# Shaping a nanobody against a Rieske domain-containing protein

The target is a Rieske domain-containing protein from Actinomycetes, possibly just one domain of it: MDDVEFAEALETVLRDLQAQCAVQPHIRADDTYGIMLFAPDGSGQGLTSPSGGTAAERLANLADQVQEWAVEALWSEGASAVWPQCPTHPDTHPLTATVRADTAVWVCPKRGTTLTRIGELETQ

The starting binder is a nanobody (VHH): QLQLVETGGGLVKPGGSLRLSCVVSGFTVGDHKMAWVRQAPGKELEWVSTILRRGRIGYYEDSVRGRFTISTDNAKNTLYLQMSSLKPEDTAVYYCARETIHFFDYFDGMGPWGQGTQVTVSS

Residues are numbered sequentially along each chain, not by an antibody scheme. Every structure here is computed, and every verdict on binding comes from those models rather than from measurement.

The site includes an acidic helix carrying the target's Asp64, Glu68 and Glu72, which pair at the start with the binder's Lys33, Arg53 and Arg56. Beside them, the target's Val71, Trp75, Ala81, His93 and Pro94 offer surfaces for nonpolar and aromatic side chains. The nanobody has three variable loops, CDR1 to CDR3, on a supporting framework. Each variant is made from, and compared with, the current lead, initially the starting design.

## 1. Asparagine in place of Arg53

With asparagine in place of Arg53 in CDR2, the predicted interaction is essentially undisturbed. A salt bridge to the target's Glu68 becomes a hydrogen bond. Meanwhile, the binder's His102 and Phe103 reach the target's Thr98 and Val99, which may offset the lost charge. The swap is not kept.

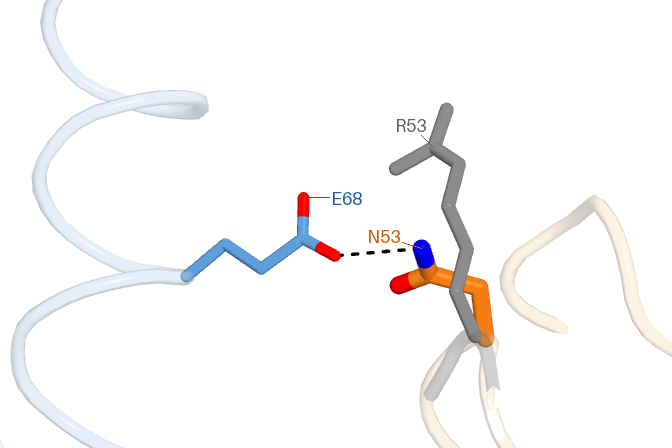
Asparagine (orange) in place of the binder's Arg53 (gray), with the target's Glu68 (blue). In every panel, a dashed line is a polar contact in that particular model; a bond that most other predictions lack is treated as absent in the text.

## 2. Methionine in place of Phe104

The binder with methionine in place of Phe104 in CDR3 is predicted to be comparable to the current lead. The ring only grazes the target's Gly112, and the flexible methionine only grazes its Val99. Little seems to be at stake in either contact, and Phe104 stays.

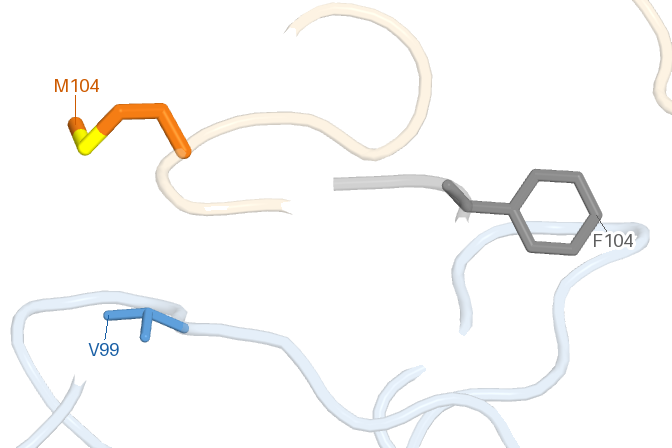
Methionine in place of Phe104 near the target's Val99, with the old binder laid onto the new pose.

## 3. Serine in place of Phe103

With serine in place of Phe103 in CDR3, the modelled interface is about as stable as before. Phenylalanine has no consistent partner, whereas the serine's backbone hydrogen-bonds to the target's Thr98. The backbone of the binder's Phe104 also bonds to the target's Arg100. These additions bring no clear benefit, and the lead is unchanged.

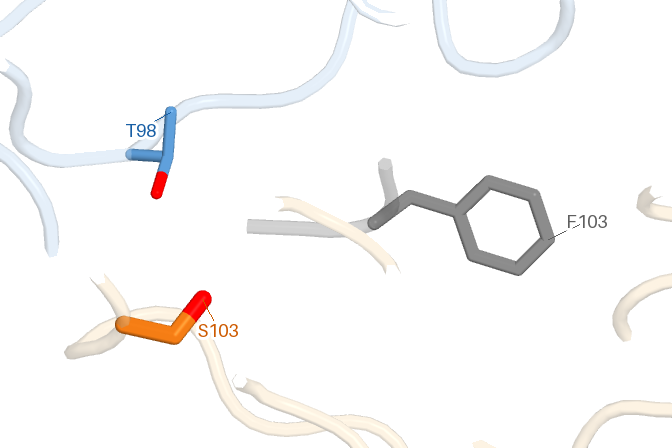
Serine in place of Phe103 near the target's Thr98, with the old binder laid onto the new pose.

## 4. Leucine in place of Tyr59

Once leucine stands in place of Tyr59 in CDR2, the predicted interaction weakens sharply. Tyrosine hydrogen-bonds to the backbone of the target's Ala81 and rests against its His93 and Pro94. Leucine has neither the hydroxyl nor the flat ring, which may explain the loss, but the variant cannot be placed reliably on the target. Tyr59 stays.

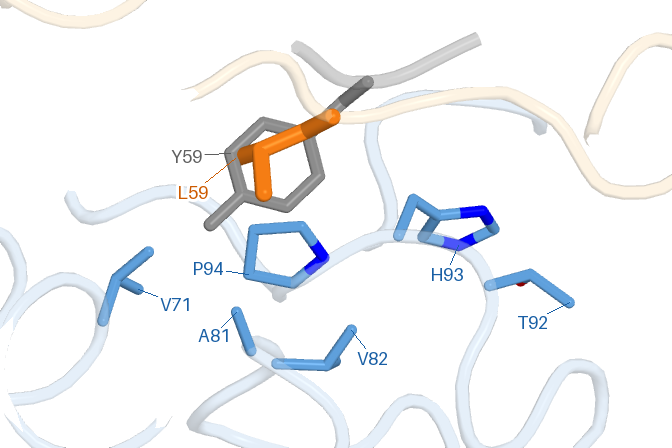
Leucine in place of Tyr59, with the target's Ala81, His93 and Pro94 among the surrounding residues.

## 5. Tyrosine in place of Phe107

Should tyrosine be adopted in place of Phe107 in CDR3, the target is expected to be held much more tightly. Phenylalanine makes no lasting contact, and tyrosine merely brushes the target's Pro109 and Lys110. A more polar side chain may suit this spot, though such light contacts do not explain so large a gain. This variant becomes the current lead.

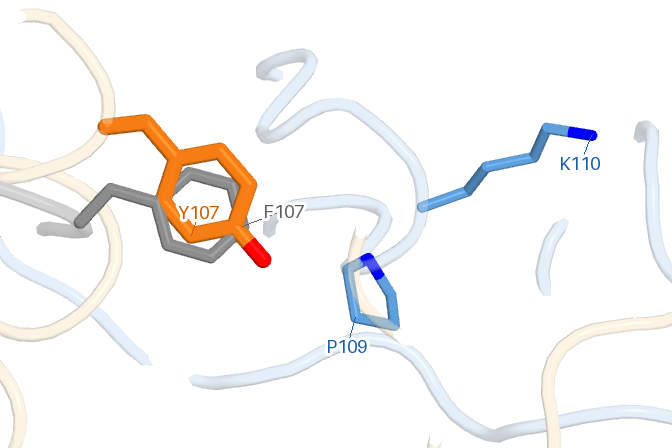
Tyrosine in place of Phe107 near the target's Pro109 and Lys110, with the old binder laid onto the new pose.

## 6. Serine in place of Gly30

Due to serine in place of Gly30 in CDR1, the predicted interaction is undermined. Neither residue steadily engages the target, and the binder's His102 and Phe104 even gain backbone hydrogen bonds to the target's Val99 and Arg100. The contacts leave the loss unexplained; perhaps the loop needs glycine's backbone freedom. The swap is dropped.

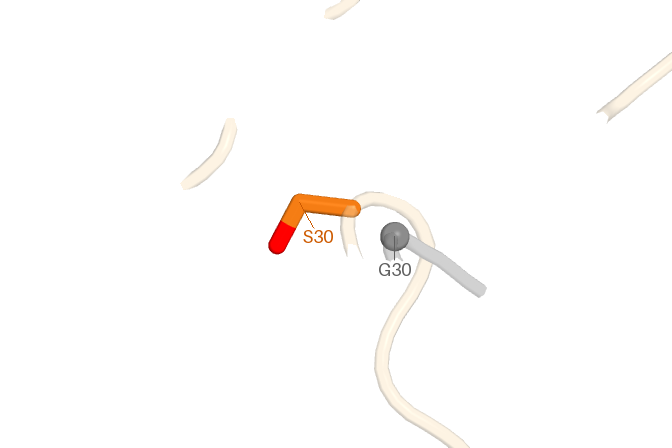
Serine in place of Gly30, with no target residue close enough to be drawn.

## 7. Serine in place of Tyr59

The binder with serine in place of Tyr59 is predicted to be far weaker than the current lead, and its position on the target is uncertain. Serine has a hydroxyl, but is probably too short to reach the target's Ala81 or cover His93 and Pro94. Together with leucine, this suggests that neither nonpolar bulk nor a hydroxyl alone can replace tyrosine, which is retained.

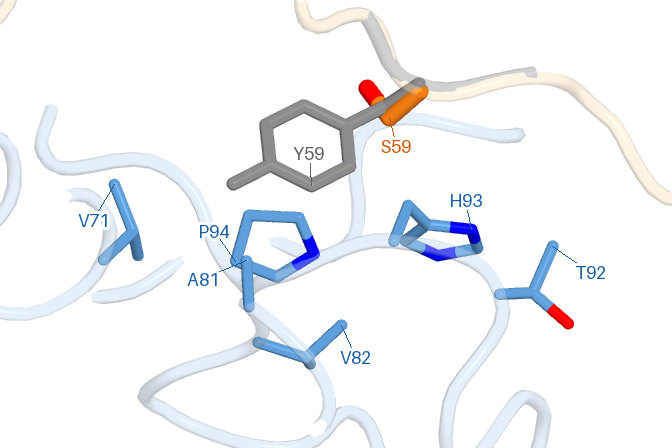
Serine in place of Tyr59, laid onto the earlier design's pose near the target's Ala81, His93 and Pro94.

## 8. Tyrosine in place of Ile101

With tyrosine in place of Ile101 in CDR3, the modelled interface is less stable. In the current lead, isoleucine lies against the target's helical Glu57 and Ala60, while its backbone hydrogen-bonds to Thr98 and Val99 on a target strand. Tyrosine extends along the helix to Asn61 and Asp64 but loses the strand bonds. The larger ring may pry the backbone away, and Ile101 stays.

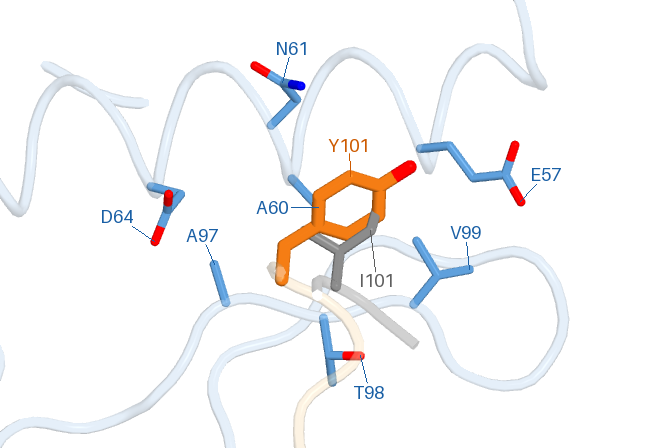
Tyrosine in place of Ile101, with the target's Glu57, Ala60, Asn61, Asp64, Thr98 and Val99.

## 9. Lysine in place of Glu99

Once lysine is introduced in place of Glu99 in CDR3, the predicted interaction weakens. Glutamate only skims the target's Thr96. Lysine leans on that residue, forms a salt bridge with the target's Asp64 and hydrogen-bonds to the backbone of its Ala97. The binder's Lys33 also gains a hydrogen bond to the target's Gln67.

These gains do not account for the result. One possibility is crowding of positive charge, since the binder's Lys33 and Arg53 already serve Asp64. Glu99 is retained.

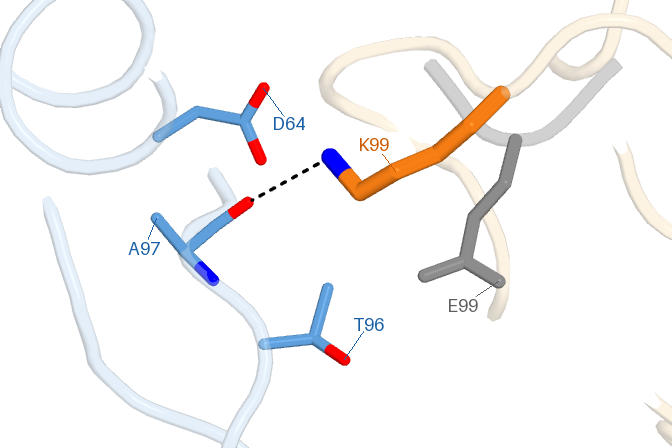
Lysine in place of Glu99, with the target's Asp64, Thr96 and Ala97.

## 10. Tryptophan in place of Phe104

Should tryptophan be adopted in place of Phe104, the target is expected to be held about equally tightly. In the current lead, phenylalanine sits against the target's Thr96 and Pro109. Tryptophan also covers the target's Thr98 and Val107, and its backbone hydrogen-bonds to Arg100. The position appears to tolerate large nonpolar side chains without rewarding extra size, and the lead stands.

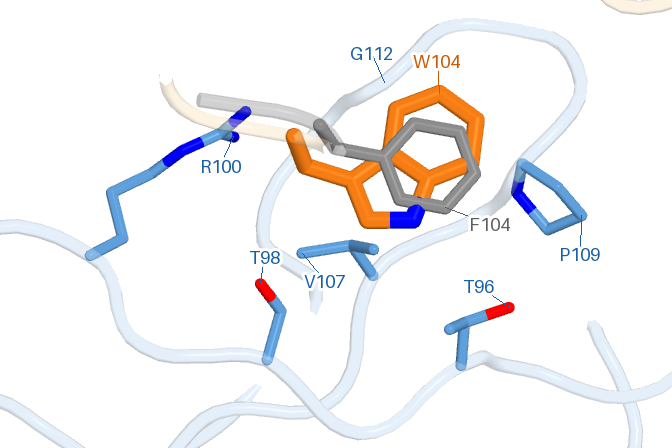
Tryptophan in place of Phe104, with the target's Thr96, Thr98, Arg100, Val107 and Pro109.

## 11. Glycine in place of Ile101

Due to glycine in place of Ile101, the predicted interaction is severely undermined. Packing against the target's Glu57 and Ala60 disappears, as do the backbone bonds to its Thr98 and Val99. The binder shifts, leaving glycine in faint contact with the target's Thr96. Read alongside tyrosine, this suggests that a medium-sized side chain braces the backbone against the strand. Ile101 stays.

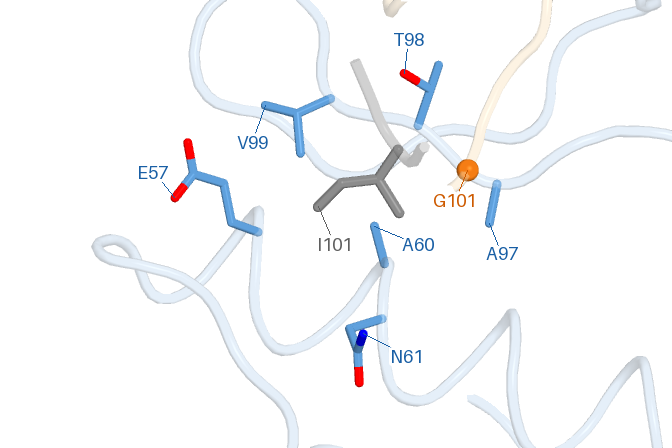
Glycine in place of Ile101, with the target's Glu57, Ala60, Thr98 and Val99.

## 12. Lysine in place of Arg56

The binder with lysine in place of Arg56 in CDR2 is predicted to be much weaker than the current lead. Lysine still lies against the target's Trp75 but loses the salt bridge to its Glu72. The charge is unchanged, so arginine's longer reach and broad guanidinium group are probably what let it serve both partners. The swap is discarded.

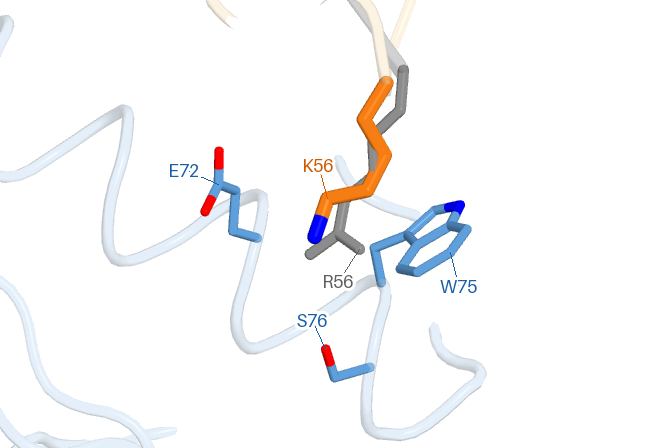
Lysine in place of Arg56, with the target's Glu72, Trp75 and Ser76.

## 13. Asparagine in place of Arg53

With asparagine in place of Arg53, now in the lead carrying Tyr107, the modelled interface is far less stable. Here arginine forms salt bridges with the target's Asp64 as well as Glu68, and asparagine keeps only a hydrogen bond to Glu68. New contact between the binder's Ile101 and the target's Asn61 does not make up the difference.

The same swap is neutral in the starting design, where arginine does not pair with Asp64. Its cost thus seems to depend on the rest of the interface. Arg53 stays.

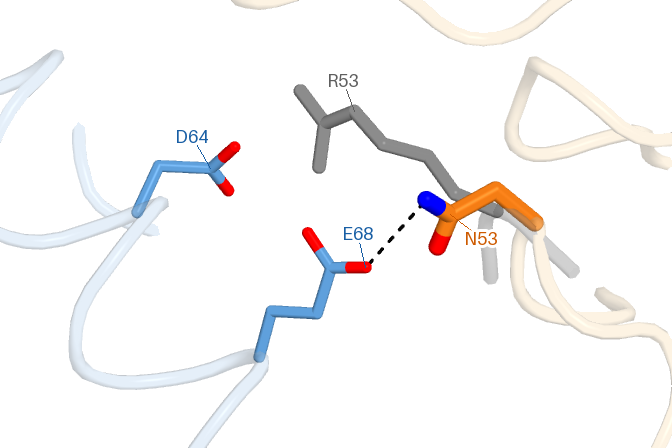
Asparagine in place of Arg53, with the target's Asp64 and Glu68.

## 14. Aspartate in place of Tyr107

Once aspartate is introduced in place of Tyr107, the predicted interaction strengthens. The light touch on the target's Pro109 and Lys110 is lost, and aspartate finds no regular partner. Elsewhere, the binder's Ile101 reaches the target's Asn61, and the Phe104 backbone hydrogen-bonds to the target's Arg100.

Those contacts also appear in variants that bring no gain, so they are an incomplete explanation. The progression from phenylalanine through tyrosine to aspartate suggests that polarity helps, perhaps aided by distant attraction to the target's Lys110 and Arg111. This variant becomes the current lead.

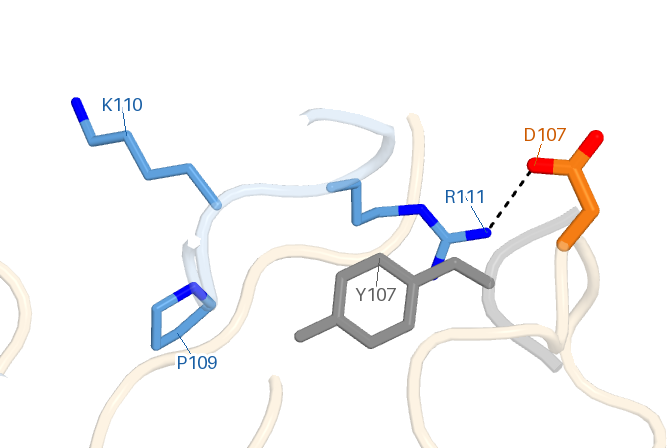
Aspartate in place of Tyr107, with the target's Pro109, Lys110 and Arg111.

## 15. Glutamate in place of Arg54

Should glutamate be adopted in place of Arg54 in CDR2, the target is expected to be held more weakly. Arginine lies against the target's Glu72 and forms a salt bridge with it, whereas glutamate makes no lasting contact. Reversing the charge probably adds repulsion from the acidic helix. Arg54 stays.

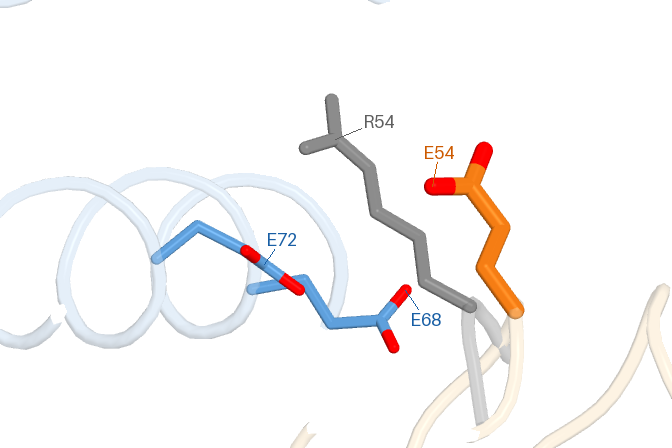
Glutamate in place of Arg54, with the target's Glu68 and Glu72.

## What this target wants from a binder

The best design is variant 14, predicted to bind far better than the start, although it differs only by aspartate in place of Phe107.

Its sequence is: QLQLVETGGGLVKPGGSLRLSCVVSGFTVGDHKMAWVRQAPGKELEWVSTILRRGRIGYYEDSVRGRFTISTDNAKNTLYLQMSSLKPEDTAVYYCARETIHFFDYDDGMGPWGQGTQVTVSS

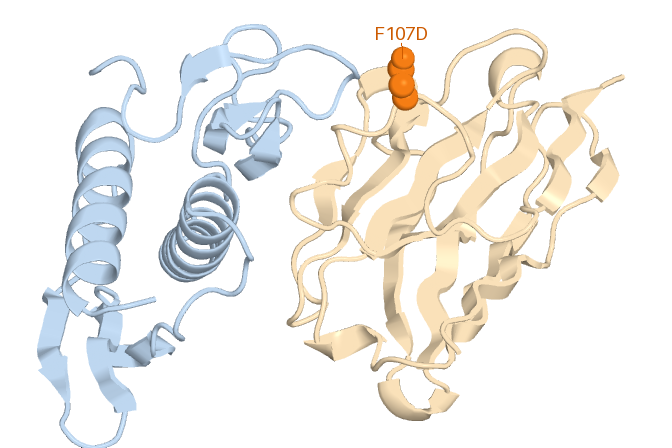
The final complex, with the target pale blue, the binder pale orange and its changed side chain, Asp107, as orange spheres.

The predictions favor positive charge facing the target's acidic helix. In the confidently modelled final interface, the binder's Lys33, Arg53, Arg54 and Arg56 meet the target's Asp64, Glu68 and Glu72, and at position 56 even lysine falls short.

They also favor tyrosine at binder position 59, against the target's Ala81, His93 and Pro94. The binder's Trp47 and Ile57 add packing and its Glu61 pairs with the target's Lys110, though no swap tests these. In CDR3, the models prefer medium-sized isoleucine at 101, accept several large nonpolar residues at 104, and favor a polar residue at 107, with aspartate the best of those tried.

The predictions argue against replacing the binder's Tyr59, its CDR2 arginines or Gly30, against greatly enlarging or shrinking Ile101, and against lysine at 99. Extra contacts alone are a poor guide to better predicted binding.